# Fitting a nanobody to a flax S-protein homolog

This site on an S-protein homolog from Linum tenue posed a mixed chemical problem. Leucines, prolines and a methionine lay among aspartates and arginines, so a binder had to cover nonpolar surface while accommodating nearby charges. Nothing was tested at the bench: all structures and effects on binding are model predictions.

Target sequence: MIIIMARPSDSMAAAVYITNLLSEEILTVHCQSKDDDLGGHAVAVGATYHWDFGTNLRTLFWCKLAIEDKRIFFVAYDDDSREPGFGSWAACDDRLYGMPQDRLPFLKALWT

Starting nanobody: QVQLVETGGGLVQAGGSLRLSCVASGGLSSVDTAGWFRQAPGKERDFVAGILIRIGHAYYQDSVKGRFTISRDNAKNTVYLQMNSLKPEDTAVYYCKADVEVSPTSVEIEEVWGRGTLVTVSS

Structure prediction before any mutation:
């Protein structure tokens, strides 16, 4: 079990994974933090985009997902969160799910 | 309203197999995700496996990957857990859980739990 804990003297390595589980469409992913803009990425059906980063207790990444004319904006990683294990996400035809290792996948957002 | 009933538990020797069933009265059509949890005596309830009902995508705790398979049959309104290569440490009460959609335009869900089925793996 990997436990992400706030520690006064250490940064921790972390990663976010975004998987395209759509039936037919390429997923466009654009994530950023205060200090880093990761740019746009095209993710084919069945593929996963991920990035690794160091965390210093206040790391926050937010993301825009796009398919054709629909979008989702969401927080993909937040050190300040009391909810562990949200480093893995799956985009499906109708919605975005969080994919934690310690509980059921959960509904995160609907396409707009 | 969805209600869940587990069956298929029992006593099995180490290395053996069991198939658990979770029948959803009211059907699976409004179920977003479902899965299995287990609770050994004196321990917290732990996640085992989950499935995105609409697309059939499975998701597993690391300790059961390669040994357990979750699946669903929409026609029978049933979620399955096929457990192979069972070990004494798999002994627990196994609970089925479903997250049921409250509305198609909202992320809100209603959690539903089954009553559990006992699995005992002897050495």
């Amino acid at each position: 079990m990997i436990i992400i804990m706030a520690r006064p003297s250490d940064s921790m390595a972390a990663a976010v994974y975004i998987t395209n589980l759509l039936s037919e469409e390429i997923l466009t992913v654009h994530c950023q933090s205060k200090d880093d803009d990761l740019g746009g990425h095209a993710v084919a059906v069945g593929a996963t985009y991920h990035w690794d980063f160091g965390t210093n207790l206040r790391t926050l990444f937010w993301c825009k997902l796009a398919i054709e004319d629909k979008r989702i904006f969401f927080v993909a990683y937040d050190d300040d969160s009391r909810e562990p294990g949200f480093g893995s996400w799956a985009a499906c035809d109708d919605r975005l799910y969080g994919m934690p290792q310690d509980r059921l996948p959960f509904l995160k957002a609907l396409w707009t | 309203q969805v209600q869940l009933v587990e069956t298929g538990g029992g006593l099995v020797q180490a290395g053996g197999s069991l198939r658990l069933s979770c029948v959803a009265s009211g059907g699976l059509s409004s179920v977003d995700t479902a899965g299995w949890f287990r609770q050994a005596p004196g321990k917290e309830r732990d996640f085992v496996a989950g499935i995105l009902i609409r697309i059939g995508h499975a998701y597993y705790q690391d300790s059961v990957k390669g040994r357990f398979t979750i699946s669903r049959d929409n026609a029978k309104n049933t979620v399955y857990l096929q457990m192979n290569s069972l070990k004494p440490e798999d002994t627990a009460v196994y609970y089925c859980k479903a997250d049921v959609e409250v509305s198609p335009t909202s992320v809100e869900i209603e959690e539903v739990w089954g009553r559990g089925t006992l699995v005992t793996v002897s050495s």

Residues are numbered sequentially along each chain, without an antibody numbering scheme. Each trial was made from, and compared with, the best design so far, called the reference.

## 1. Y59H

Binder Y59, in CDR2, lay against target M99, P100, Q101 and P105 and hydrogen-bonded to the backbone of P100 and Q101. With histidine there, the design ranked far higher and became the reference.

H59 kept these contacts except those with Q101, while binder T33 gained target L104 and binder L52 gained target M99. The smaller ring may have let its neighbors settle closer.

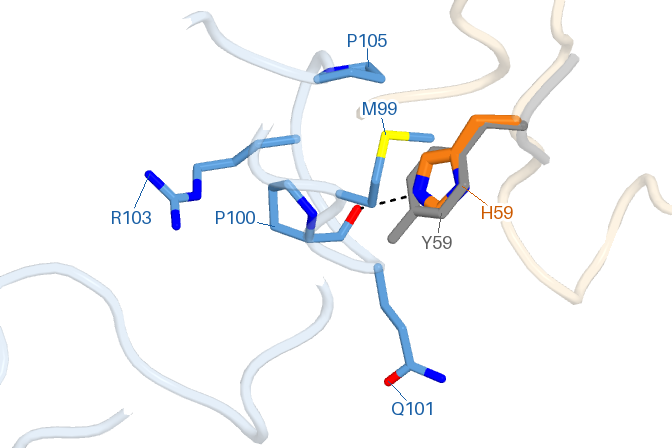
Y59H beside target M99, P100, Q101 and P105, with the old side chain gray, the new one orange and target residues blue. Here and below, any dashes link polar atoms that lie close in one sampled model; a bond that most other predictions lack is treated as absent in the text.

## 2. T105Y

Binder T105, in CDR3, only grazed target L110. Swapping it for tyrosine left the ranking about level, and the reference stood. The ring made the same marginal contact, suggesting that this position lay outside the working interface.

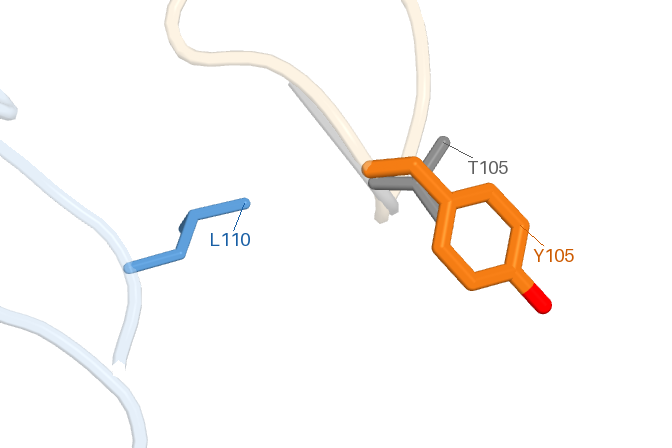
T105Y near target L110.

## 3. H57G

The ring of binder H57, in CDR2, rested on target L21. The glycine variant ranked far lower and was dropped.

G57 merely brushed target M1, and a new contact between binder I55 and target C92 did not compensate. Removing the side chain probably uncovered L21 and may also have loosened the loop.

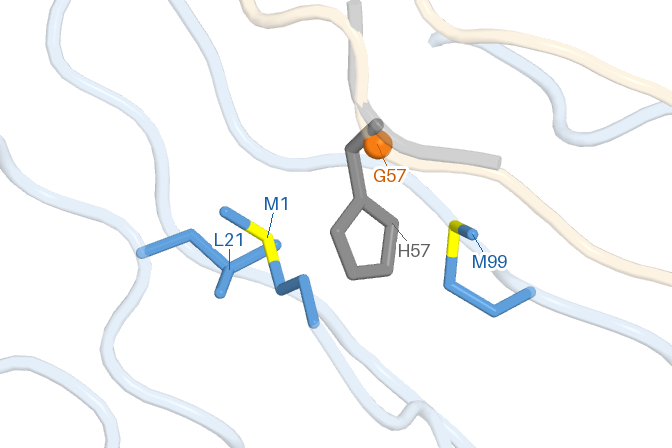
H57G with target M1, L21 and M99.

## 4. D99N

Binder D99, in CDR3, sat at the fringe of target L104 and P105. Asparagine ranked higher, giving a new reference.

N99 hydrogen-bonded to the backbone of P105. Binder D32 gained a hydrogen bond and packing with target Y97, and binder F37 met target R103, although binder T33 lost L104. An amide can donate a hydrogen bond where a carboxylate cannot, and shedding negative charge beside nonpolar residues may have mattered as much or more.

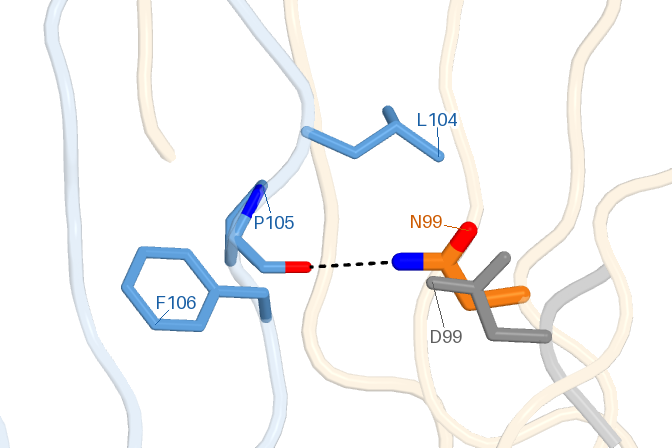
D99N beside target L104, P105 and F106.

## 5. H59Y

Binder H59 touched target M99 and P105 and hydrogen-bonded to the backbone of P100. Restoring tyrosine lowered the ranking, so histidine stayed.

Y59 retained M99 and the hydrogen bond but lost P105. Histidine had now prevailed in both directions, consistent with a space better suited to the smaller ring.

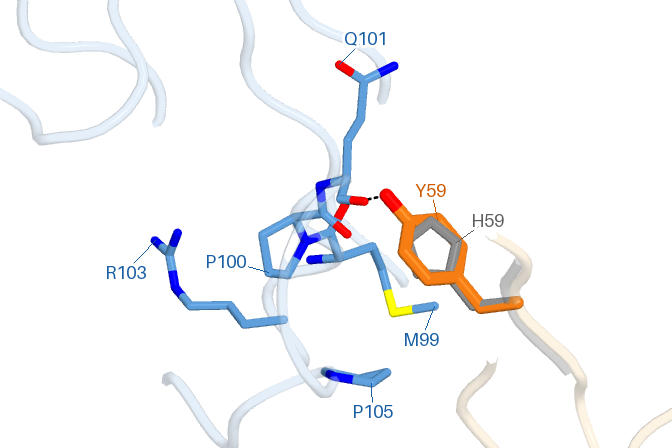
H59Y with target M99, P100 and P105.

## 6. T105Y

Binder T105, still only skimming target L110, was swapped for tyrosine again, this time with N99 present. The design ranked about the same and was not kept. As before, the added bulk found nothing more to hold.

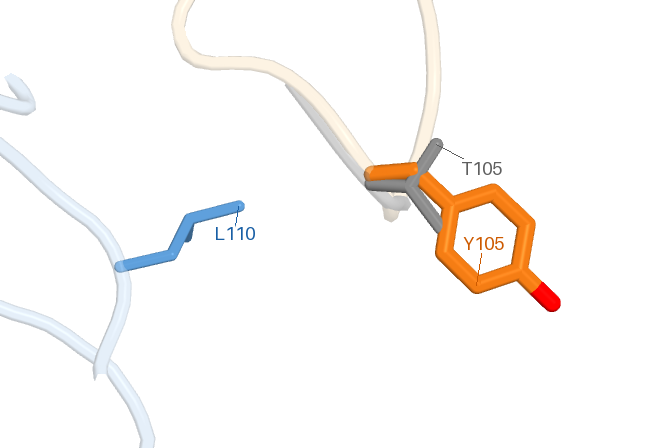
T105Y alongside target L110.

## 7. G50P, H57Y, S106T and I109Q

In CDR2, binder G50 grazed target L104 and P105, and binder H57 rested on target L21. In CDR3, binder S106 brushed target L107 and L110, while binder I109 had no steady partner. Together the swaps ranked higher, and all four entered the reference.

P50 settled against target P105, Y57 spanned target L21 and M99, Q109 reached target L107, and T106 remained peripheral. Binder Q61 gained a hydrogen bond to the backbone of target Q101, while binder H59 lost its contacts. Broader nonpolar coverage may explain the gain, but no single swap could be credited.

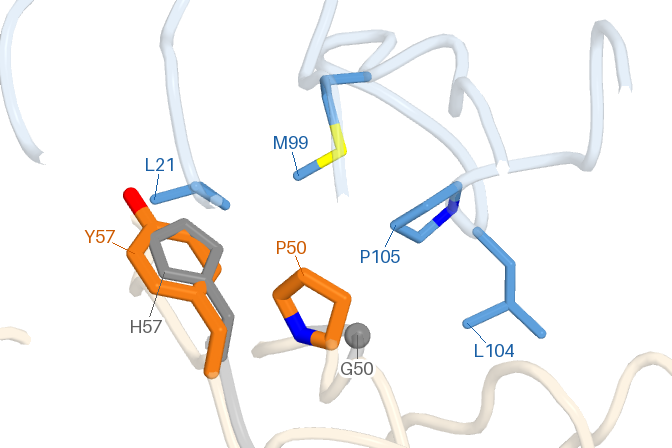
H57Y and G50P with target L21, M99, L104 and P105.

## 8. R54V

Binder R54, in CDR2, lay against target R95 despite their shared positive charge. Valine ranked lower and was set aside.

V54 made no steady contact, and binder D32 lost its hold on target Y97. New CDR3 contacts with target L104, L107 and K108 did not make up the difference. Arginine's reach, and perhaps its support of D32, seemed to outweigh the repulsion.

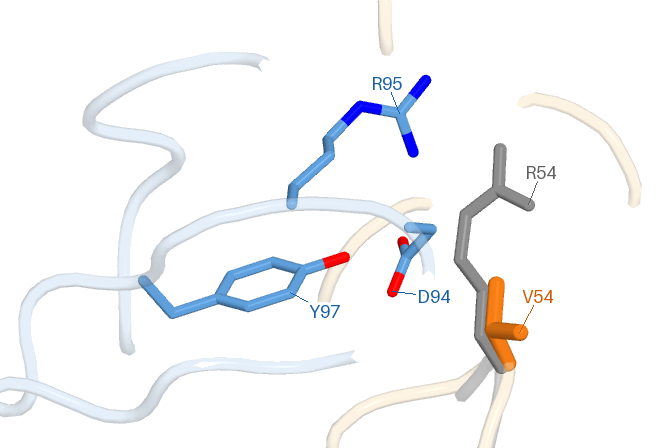
R54V near target D94, R95 and Y97.

## 9. G35T, R54Q, Y57H and K97E

Binder G35 in CDR1 grazed target L104, and binder K97 in CDR3 leaned on it. Binder R54 met target R95, and binder Y57 covered target L21 and M99. This combination ranked far lower and was discarded.

The complex could not be modelled with confidence, leaving no contacts to interpret. Crowding or a new negative charge beside L104 was plausible, but the cause was unresolved.

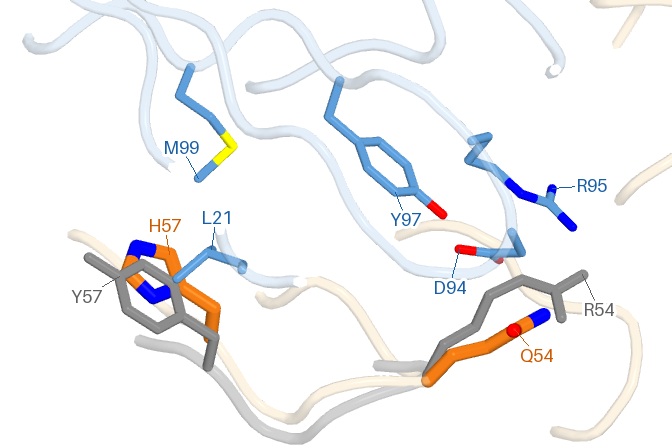
Y57H and R54Q with target L21, R95, Y97 and M99.

## 10. T33A, P50G, N99E and E101D

Binder T33, in CDR1, touched target Y97 and P105. Binder P50 also touched P105, and binder T33 and N99 hydrogen-bonded to its backbone. In CDR3, binder E101 formed a salt bridge with target R95. The ranking fell, and the reference was unchanged.

D101 preserved the salt bridge, but A33 kept only its packing with P105, G50 just grazed target L104, and E99 lay against that leucine. Both hydrogen bonds to P105 vanished, and binder D32 came close to the like-charged target D94. The weaker hold around P105 may have contributed, though the effects could not be separated.

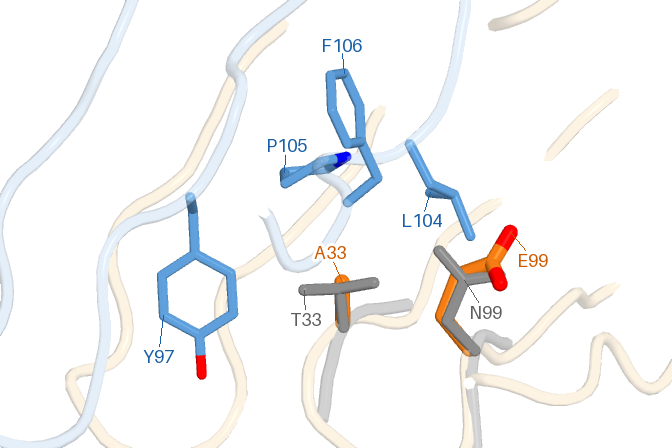
T33A and N99E with target Y97, L104 and P105.

## 11. Y57I

Binder Y57 bridged target L21 and M99. Isoleucine ranked lower, so tyrosine remained.

I57 lost M99 and scarcely reached L21. Hydrophobicity alone appeared insufficient: a flat ring probably covered this patch better than a short, branched chain.

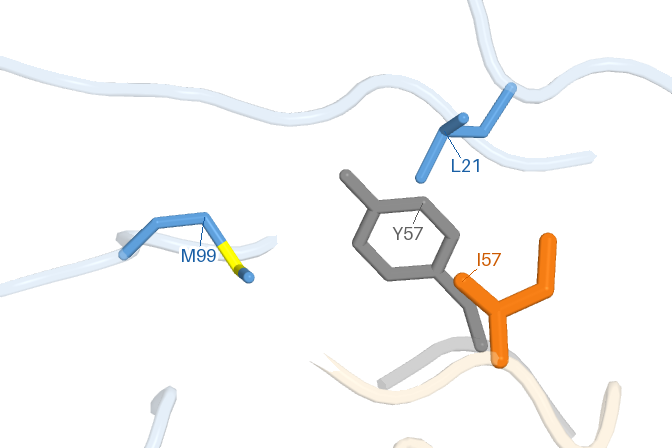
Y57I beside target L21 and M99.

## 12. T33P, Y57L, N99P and T106G

Binder T33 and N99 hydrogen-bonded to the backbone of target P105, with T33 also touching target Y97. Binder Y57 covered target L21 and M99, and binder T106 skimmed target L107 and L110. The resulting design ranked far lower and went no further.

No reliable binding arrangement emerged. Proline cannot donate hydrogen bonds and restricts the backbone, so either proline might have disturbed its loop, but the ring at binder position 57 was removed too.

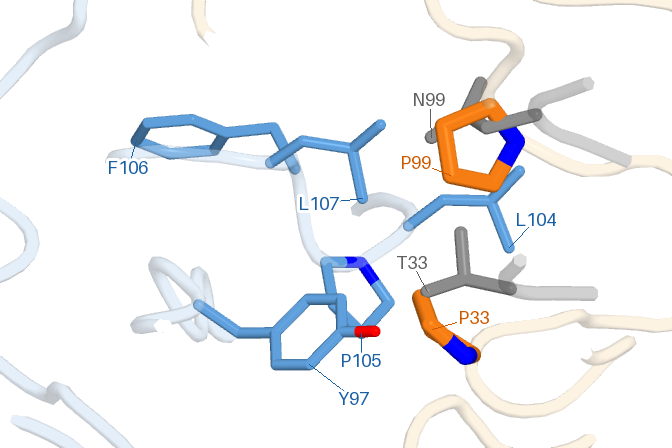
T33P and N99P with target Y97, L104 and P105.

## 13. Q109L

Binder Q109 lay along target L107. With leucine, the design ranked lower and was not retained.

L109 made only glancing contact with L107, and binder V107 lost target A109. Glutamine's longer reach may have mattered more than matching one leucine with another.

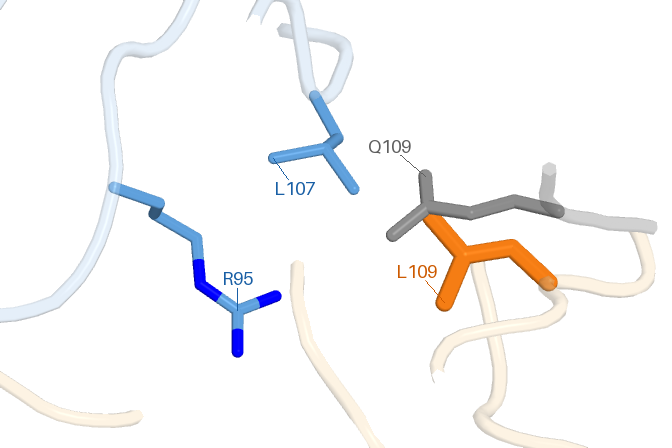
Q109L near target R95 and L107.

## 14. N99R

Binder N99 hydrogen-bonded to the backbone of target P105. Arginine made no clear difference to the ranking, and asparagine stayed.

R99 traded that bond for packing against target L104 and F106. The bond was therefore replaceable, and the advantage both residues appeared to offer may have been the absence of aspartate's negative charge.

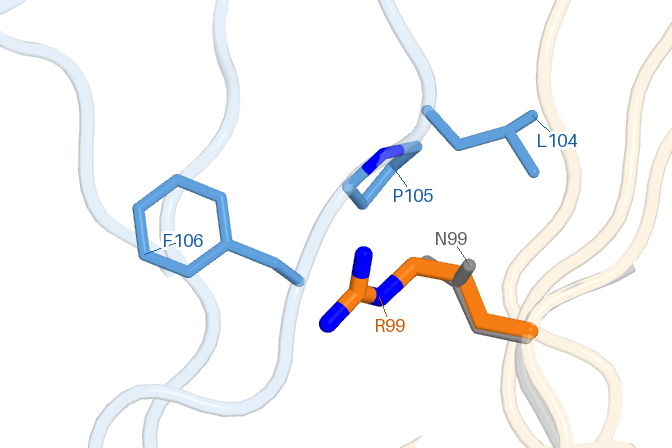
N99R with target L104, P105 and F106.

## 15. T106K

Binder T106 lightly touched target L107 and L110. The lysine variant ranked about level with the reference, which was retained.

K106 was equally peripheral, while binder V107 shifted from target A109 to K108. This edge apparently tolerated added length and charge.

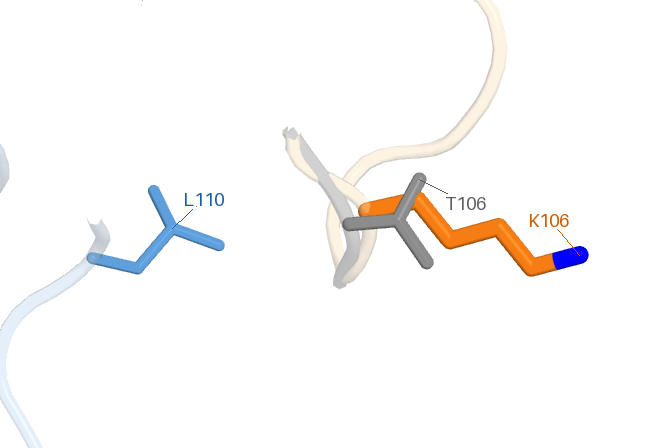
T106K near target L110.

## 16. A34W

Binder A34, in CDR1, made slight contact with target L104. Tryptophan ranked far lower and was rejected.

W34 still only grazed L104, and CDR3 gained contacts with target L104, L107 and K108, so the contacts did not explain the drop. This position usually faces a nanobody's core, where so large a ring might have strained the fold.

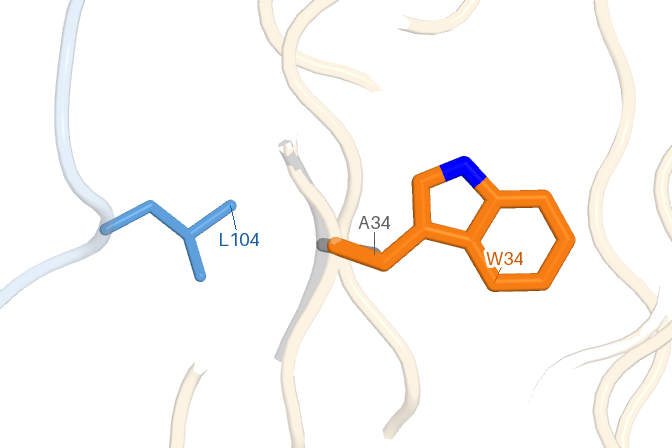
A34W near target L104.

## 17. P50Y, R54H, K97R and P104A

Binder P50 met target P105, binder R54 met target R95, and binder K97 met target L104. Binder P104, in CDR3, brushed target L110. The four swaps ranked far lower, and none was carried forward.

Y50 touched target M99 and P105, R97 and A104 kept their predecessors' contacts, and H54 had no steady partner. Framework residue F47 of the binder lost target Q101, R103 and L104. Bulk at position 50 may have displaced that target loop, although no trial isolated it.

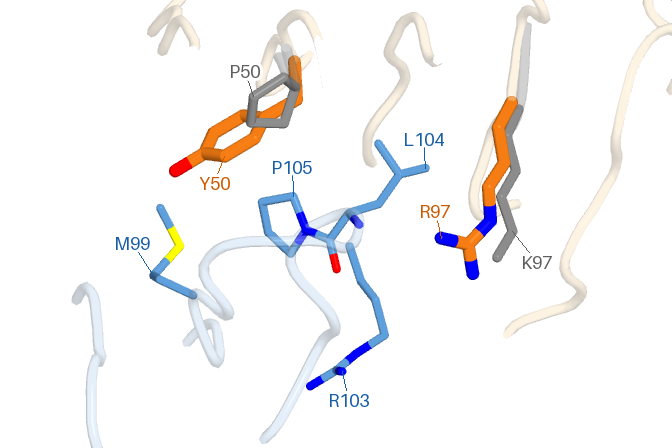
P50Y and K97R with target M99, R103, L104 and P105.

## 18. P50V, R54V, T106N and Q109M

Binder P50, R54 and Q109 rested on target P105, R95 and L107, respectively, and binder T106 grazed target L107 and L110. Ranking far lower, this design left the reference in place.

V50 touched target L104 and P105, M109 kept L107, N106 stayed marginal, and V54 again had no steady contact. Binder F47 once more lost target Q101, R103 and L104. R54V had been unfavorable alone without that loss, so the other swaps, possibly P50V, may have added to the damage.

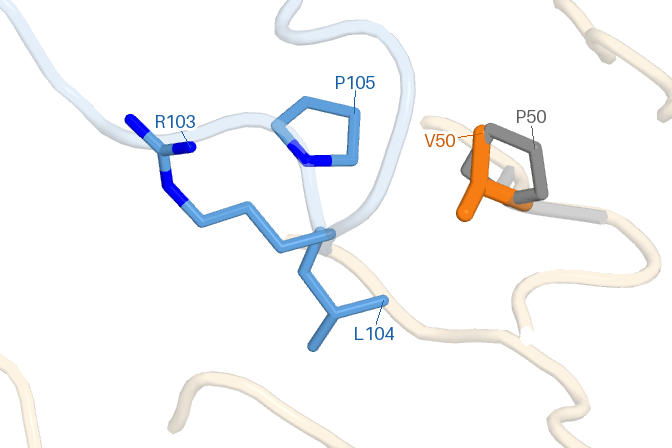
P50V beside target R103, L104 and P105.

## What the predictions favor

The best design came from trial 7 and carried G50P, H57Y, Y59H, D99N, S106T and I109Q. It ranked far higher than the start, with a confidently predicted interface.

Final nanobody: QVQLVETGGGLVQAGGSLRLSCVASGGLSSVDTAGWFRQAPGKERDFVAPILIRIGYAHYQDSVKGRFTISRDNAKNTVYLQMNSLKPEDTAVYYCKANVEVSPTTVEQEEVWGRGTLVTVSS

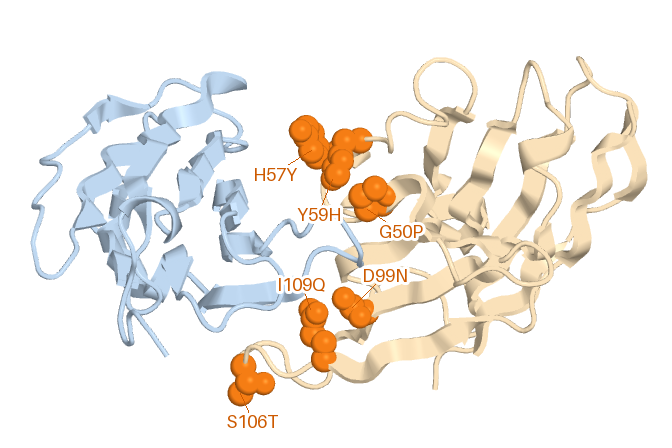
The final complex, with the target pale blue, the binder pale orange and side chains that differ from the start as orange spheres.

The modelled interface centered on target L104 and P105. Binder F37, F47 and K97 surrounded L104, while binder T33, P50 and L52 enclosed P105, whose backbone bonded to binder T33 and N99. At one flank, binder D32 and E101 formed salt bridges with target R95. At another, binder V107 and Q109 covered target L107. Several of these residues were never varied alone, so their importance was inferred from contacts.

On the binder, the predictions favor an aromatic ring at 57 over target L21 and M99, asparagine or arginine at 99, arginine over valine at 54, and glutamine over leucine at 109. They preferred histidine to tyrosine at 59, though that comparison preceded the loss of its contacts. Proline at 50 was supported only in combination, and positions 105 and 106 tolerated the single swaps tried.

The predictions argue against glycine or isoleucine at binder position 57, an acid at 99, tryptophan at 34, and combinations that pull binder F47 away from the target loop spanning Q101 to L104.